Designing a nanobody against a nucleotidyltransferase domain protein

The target was a polymerase beta nucleotidyltransferase domain-containing protein from the Terrabacteria group, possibly a single domain of it. The site spanned two helical stretches, nearby loops and part of a strand.

Target sequence: MKNIETIALEVINEYPIKRAAFFGSAARGDMTATSDIDMLVEFLPDTRGILFFSLQIDLEEAFNRTVDLITFDALQHEAKEQFKKNVRQDVRIIYEREN

Starting nanobody (VHH): QVQLAESGGGLVQPGGSLRLSCSASGGLDLTGYVGWYRQAPGKQRELVASITSGKSGRTNYADSVKGRFTISRDNVEKRVYLEMNNLKPEDTAVYYCNAFRRGEQYWGQGTQVTVSS

In silico complex, binder last:
Amino acid sequence: MKNIETIALEVINEYPIKRAAFFGSAARGDMTATSDIDMLVEFLPDTRGILFFSLQIDLEEAFNRTVDLITFDALQHEAKEQFKKNVRQDVRIIYEREN
Amino acid sequence: QVQLAESGGGLVQPGGSLRLSCSASGGLDLTGYVGWYRQAPGKQRELVASITSGKSGRTNYADSVKGRFTISRDNVEKRVYLEMNNLKPEDTAVYYCNAFRRGEQYWGQGTQVTVSS
Repeated sequence: MKNIETIALEVINEYPIKRAAFFGSAARGDMTATSDIDMLVEFLPDTRGILFFSLQIDLEEAFNRTVDLITFDALQHEAKEQFKKNVRQDVRIIYEREN
Repeated sequence: QVQLAESGGGLVQPGGSLRLSCSASGGLDLTGYVGWYRQAPGKQRELVASITSGKSGRTNYADSVKGRFTISRDNVEKRVYLEMNNLKPEDTAVYYCNAFRRGEQYWGQGTQVTVSS
């Protein structure tokens, strides 16, 4: 049985991604059977919104679970400071591209 | 070492058509993300069209080429194509294939497309 990092990386490795992380219960390792998988992503420069939906679908298929996918950029511009702080507190980077 | 190769570029009159092809050396399939980019002299490289991983990959197009260009993937021939119809002088550029596969990024050397009367 593959762990969630391995499952995510198999999908991520097929996309133009700069970095990816888990947050929330996925990052802490305390997910329940019904938990969404919480992920952050940063794409390499280009048109990101359309890649975003394709990535989300592929991840949900690979996990057979709902994926709550947000971008690092959206998090940085999030107006709700407590939400931003909570997310950043439980971030675990699983992929980061060298330059 | 794997290399991407583009083919199908050339000189064509406005309103004409070309089909670009992208493949990888060593028999590497192109089942991950593939993007066609172009760069005209003095301009920044721009994404023209892309297709995401998987057998039913999703396609995306720059607004300037929607309805005229079509990206497609042939997993048997291990090629990705860019069908370009109703070409305009502003489509003149070097076109590059960019692919992601198993964590690696690949670029081709580019193929020149020139649209001129």

All structures and outcomes here were computed, not measured. Residues are numbered sequentially along each chain, not by an antibody scheme, and edits always refer to the binder.

At the start, the binder's Tyr33 (CDR1) and Phe100 (CDR3) both rested against target Pro16. CDR2 met the helix bearing target Ser54 and Asp58, while the CDR3 backbone hydrogen-bonded to target Asn13 and Glu14.

1. The edits Y33D+G103D were predicted to underperform the starting design by a wide margin. Binder Tyr33 had covered target Pro16 and Leu51, and binder Gly103 had paired its backbone with target Asn13. The variant could not be placed reliably. Losing a ring and adding two carboxylates near target Glu14 were both plausible causes.

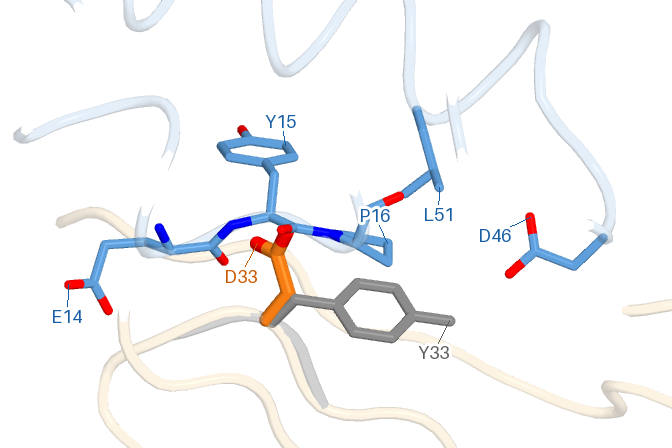
Y33D laid onto the earlier pose near target Glu14, Pro16 and Leu51, with the old side chain gray, the new one orange and target residues blue. In every panel, a dashed line is a polar contact in that particular model; only those that persist from model to model count as bonds in the text.

2. Against the target, the S53Y+F100K+G103Q form was modelled as far worse than the start. No dependable pose emerged. Binder Ser53 had hydrogen-bonded to target Asp58, and binder Phe100 had lain among target Tyr15, Pro16, Leu44 and Arg97. Lysine probably suited that largely nonpolar patch poorly, though its effect was not isolated.

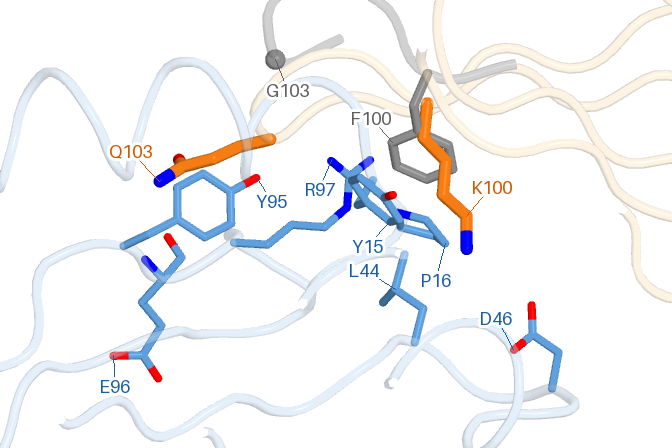
F100K+G103Q laid onto the earlier pose near target Tyr15, Pro16, Leu44 and Arg97.

3. Introducing F100T+G103N sharply lowered predicted affinity. Again the binder found no credible placement. Threonine may have been too small to replace the ring against target Tyr15 and Pro16, or losing glycine may have strained CDR3.

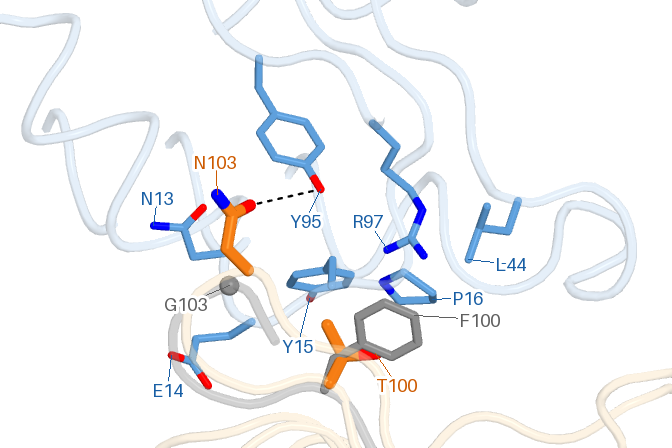
F100T+G103N beside target Asn13, Tyr15, Pro16 and Arg97.

4. The pair T52H+T59Q outperformed the start in the predictions and became the best design so far. In CDR2, His52 kept threonine's contact with target Tyr15 but not those with Leu51 and Ser54, and binder Gln59 made no lasting contact. The framework gained a salt bridge from its Arg45 to target Asp46, while binder Tyr33 lost its backbone bond to target Glu14. The edited residues' own contacts did not explain the gain.

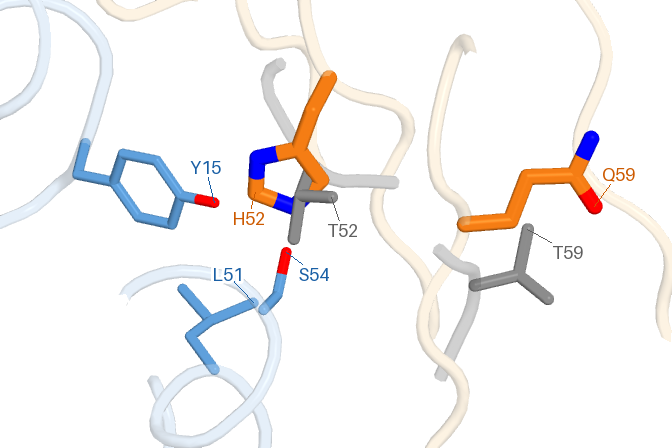
T52H+T59Q with target Tyr15, Leu51 and Ser54.

5. The S50Q+S53E+R101N form was predicted to perform far worse than the step 4 design. The three original residues had made little contact, yet the variant had no trustworthy pose. Glutamine may have crowded target Leu51, or glutamate may have repelled target Glu14.

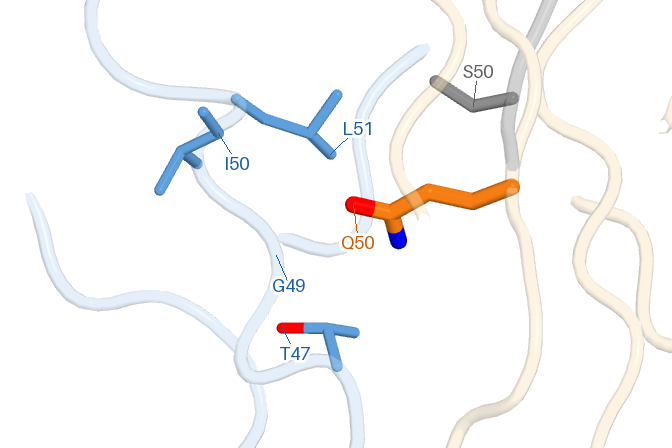
S50Q near target Thr47, Gly49, Ile50 and Leu51.

6. Introducing S53W+G103Y greatly reduced expected affinity. Binder Tyr103 kept glycine's backbone bond to target Arg97, lay against target Ile12, Asn13 and Tyr95, and hydrogen-bonded to the target backbone at Leu9 and Asn13. However, binder Trp53 found no stable partner, and framework Asn60 lost its hydrogen bond to target Ser54. The bulky tryptophan may have cost more than the tyrosine supplied.

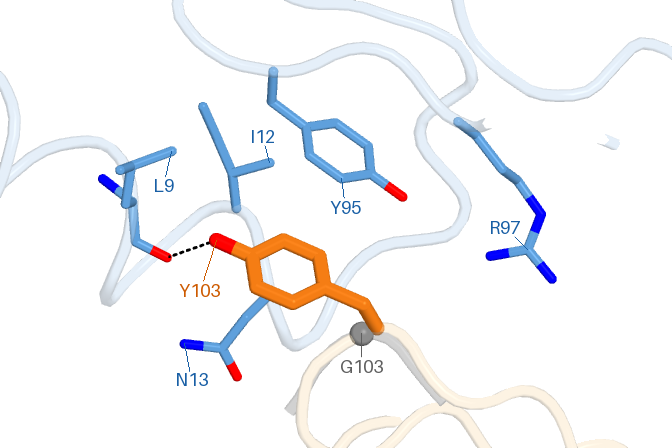
G103Y among target Leu9, Ile12, Asn13, Tyr95 and Arg97.

7. The set F100Y+R102F+G103L fell far below the best design so far in the modelling. Binder Tyr100 no longer packed against target Arg97 but hydrogen-bonded to the backbone of target Ile17. Binder Phe102 gained a backbone bond to target Asn13, and binder Leu103 touched target Asn13 and Tyr95. These reasonable-looking contacts left the loss unexplained.

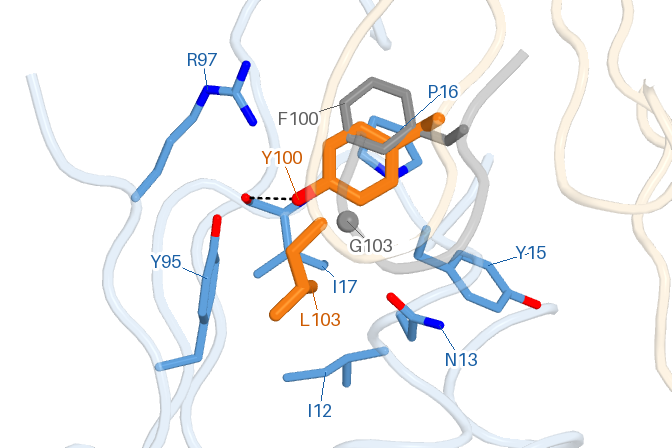
F100Y+G103L with target Asn13, Tyr15, Pro16, Ile17 and Tyr95.

8. Against the target, the H52T+S53R form was computed to do worse than the step 4 design. Binder Arg53 formed a salt bridge with target Glu14, which serine had only grazed. But binder Thr52 scarcely reached target Tyr15, and framework Asn60 lost its bond to target Ser54. The new charge pair apparently did not make up for that loosening.

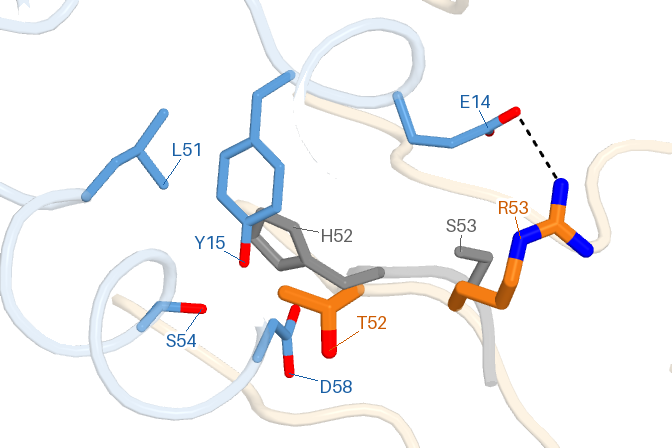
H52T+S53R near target Glu14, Tyr15, Ser54 and Asp58.

9. Introducing Y33F+S53R+G103Y raised predicted affinity, and all three edits were carried forward alongside T52H+T59Q. Binder Phe33 preserved the packing on target Pro16 and Leu51, and binder Arg53 bridged to target Glu14. Binder Tyr103 made the same contacts as in step 6, covering surface that glycine could not. This suggested that tryptophan had been the earlier liability, although binder position 33 also differed.

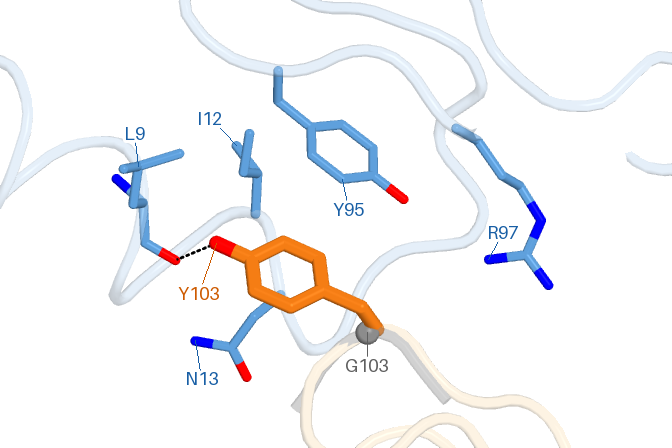
G103Y beside target Leu9, Ile12, Asn13, Tyr95 and Arg97.

10. The edits F33R+R53K were predicted to underperform the step 9 design severely. No reliable complex was obtained. Arginine put a charge where a ring had met nonpolar target Pro16 and Leu51, a likely penalty, and lysine may not have reproduced the bridge to target Glu14.

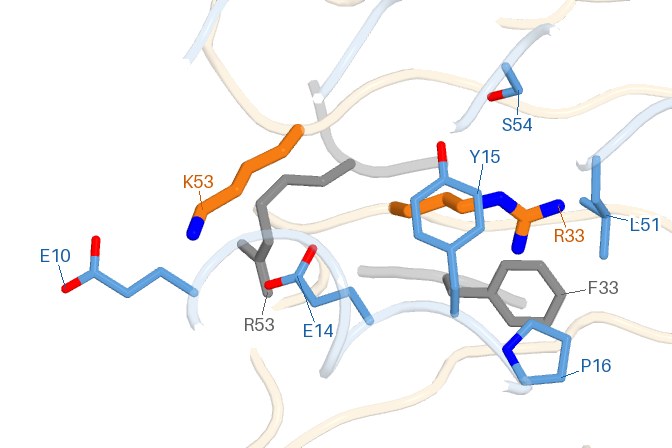
F33R+R53K near target Glu14, Tyr15, Pro16 and Leu51.

11. The R58G+R101P+Y103R form was modelled as worse than the best design so far. Removing the side chain of CDR2 Arg58 erased salt bridges to target Asp58 and Glu61. Of the tyrosine's contacts, binder Arg103 kept only the backbone bond to target Arg97. Binder Pro101 made no steady contact, and neighbouring Arg102 lost its backbone pairing with target Asn13. Any of these changes could have contributed.

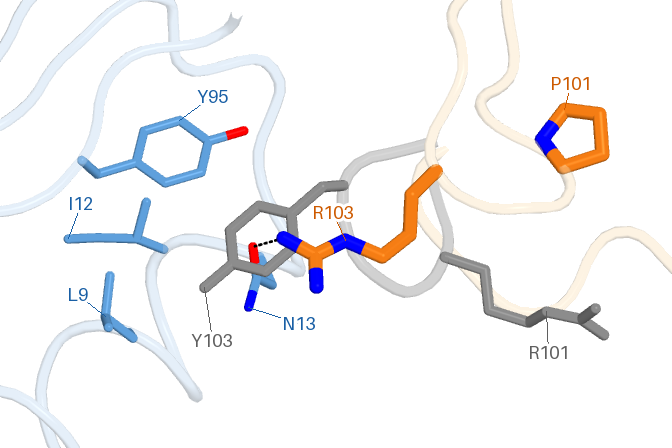
R101P+Y103R with target Leu9, Ile12, Asn13 and Tyr95.

12. Introducing H52T+R53S lowered computed affinity relative to the step 9 design. Binder Thr52 still touched target Tyr15 but lacked histidine's hydrogen bond to it. Binder Ser53, short and neutral, gave up the salt bridge to target Glu14, plausibly weakening the hold of CDR2.

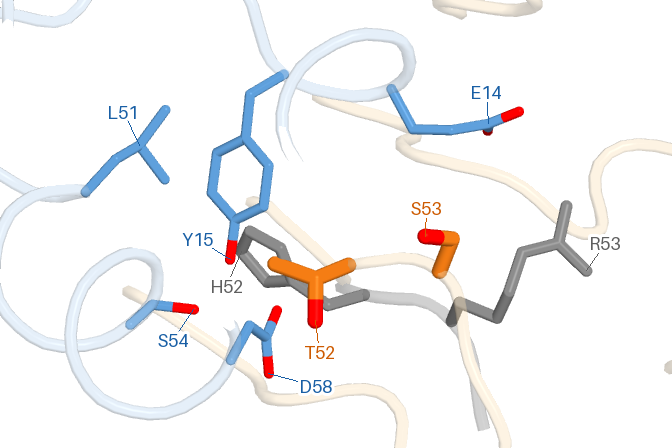
H52T+R53S near target Glu14, Tyr15, Ser54 and Asp58.

13. The pair H52T+Q105E was predicted to outperform the best design so far, and replaced it. The pose shifted. In CDR3, Glu105 formed a salt bridge with target Arg48, whereas glutamine had only brushed target Leu44 and Arg97. Binder position 52 moved from target Tyr15 to Ser54 and Ile57. Binder Phe33 left target Pro16 and gained Tyr15, Ile50 and Ser54, while the framework released target Asp46. Since H52T had also appeared in losing variants, its value probably depended on the accompanying edits.

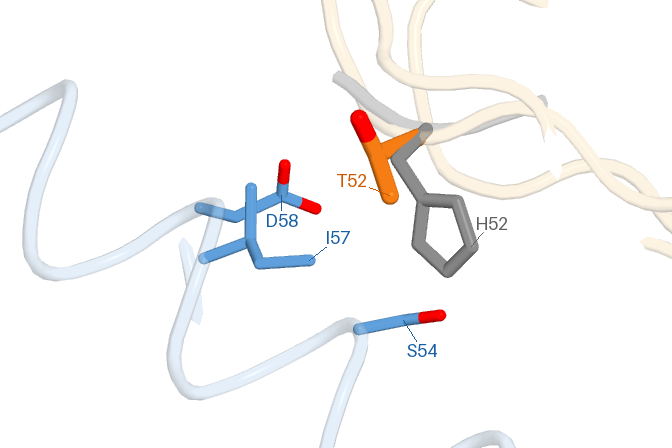
H52T near target Ser54, Ile57 and Asp58, with the old binder laid onto the new pose.

14. Against the target, the Q59T+Y103G+E105Q form was predicted to fare far worse than the step 13 design. The pose moved again. Binder Gly103 lost the ring's packing, and both Gln105 and framework Tyr37 of the binder lost hold of target Arg48. Binder position 59 had no persistent contact either way, so the CDR3 edits were the likelier causes.

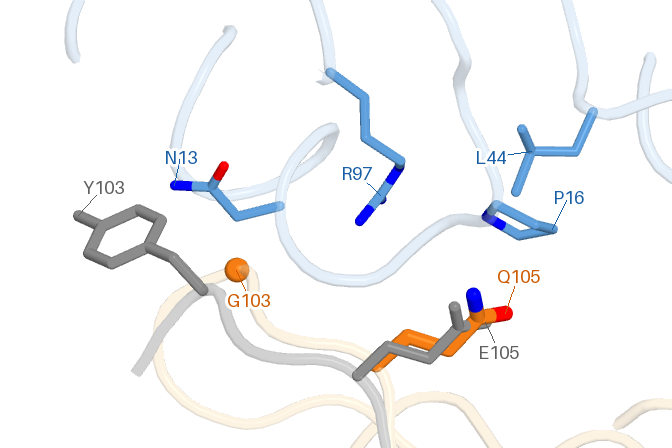
Y103G+E105Q near target Asn13, Pro16, Leu44 and Arg97, with the old binder laid onto the new pose.

15. Introducing F33Y+R53S+Y103G cut modelled affinity steeply. Binder Tyr33 lost contact with target Tyr15. Binder Ser53 hydrogen-bonded to target Asp58 but lacked arginine's reach to target Glu10 and Glu14. Binder Gly103 still paired with the target backbone, without covering target Ile12, Ile17 or Tyr95. Backbone bonds apparently could not replace the missing side-chain contacts.

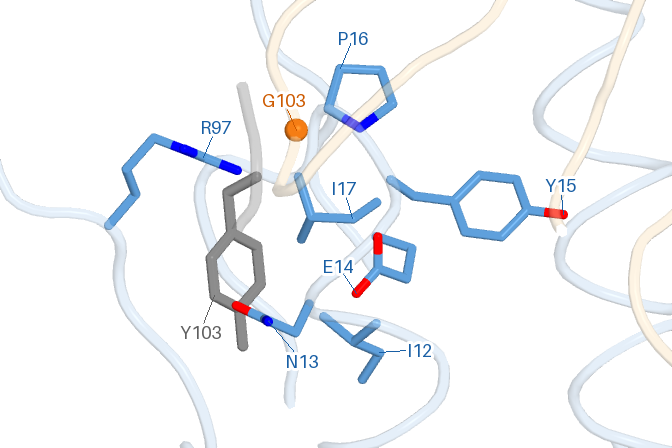
Y103G among target Ile12, Asn13, Glu14, Ile17 and Arg97.

16. The edits S50R+R53K fell far short of the best design so far in the predictions. Binder Lys53 touched target Glu14 but made neither arginine's salt bridge nor its bond to the backbone of target Glu10, suggesting that charge alone could not replace the branched guanidinium group. Binder Arg50 added bulk while only skimming target Leu51, and binder Phe33 lost target Ile50, so either edit could have been responsible.

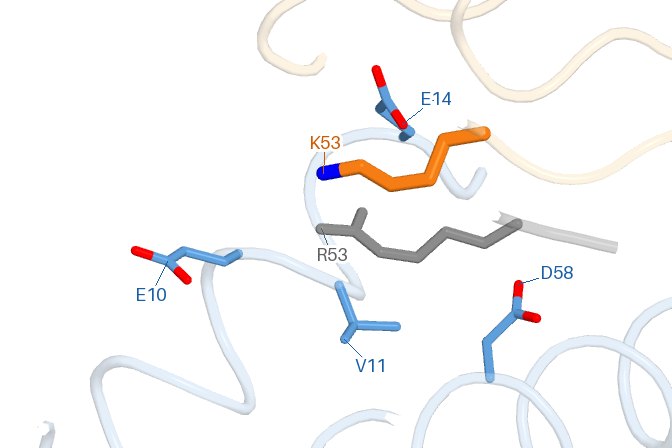
R53K with target Glu10, Val11, Glu14 and Asp58.

The overall best was the step 13 design, which differed from the start by Y33F+S53R+T59Q+G103Y+Q105E. It was predicted to be far better than the start, with a confidently modelled interface.

Final sequence: QVQLAESGGGLVQPGGSLRLSCSASGGLDLTGFVGWYRQAPGKQRELVASITRGKSGRQNYADSVKGRFTISRDNVEKRVYLEMNNLKPEDTAVYYCNAFRRYEEYWGQGTQVTVSS

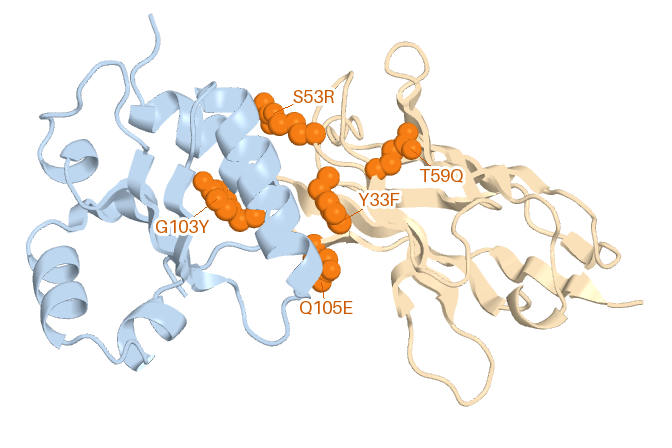
The final complex, with the target pale blue, the binder pale orange and side chains that differ from the start as orange spheres.

The predictions favored three aromatic anchors on the binder: Phe33 against target Tyr15, Ile50 and Leu51; Phe100 over target Tyr15 and Pro16; and Tyr103 against target Ile12, Ile17 and Tyr95. The backbone of binder positions 102 and 103 also paired with target Asn13.

Around these rings, they favored complementary charges: binder Arg53 for target Glu14, binder Glu105 for target Arg48, and the unedited binder Glu104 for target Arg97. The binder's Tyr37, Asn98 and Trp107 further held target Arg48. Binder position 52 accepted histidine or threonine depending on context.

They disfavored variants with charged residues at binder position 33, replacements for binder Phe100, loss of the ring at 103, larger side chains at 50, or lysine or serine in place of binder Arg53. Every step combined edits, so these preferences were inferred from combinations. Binder Arg53 and Tyr103 each appeared in a losing design before they featured together in an improved one.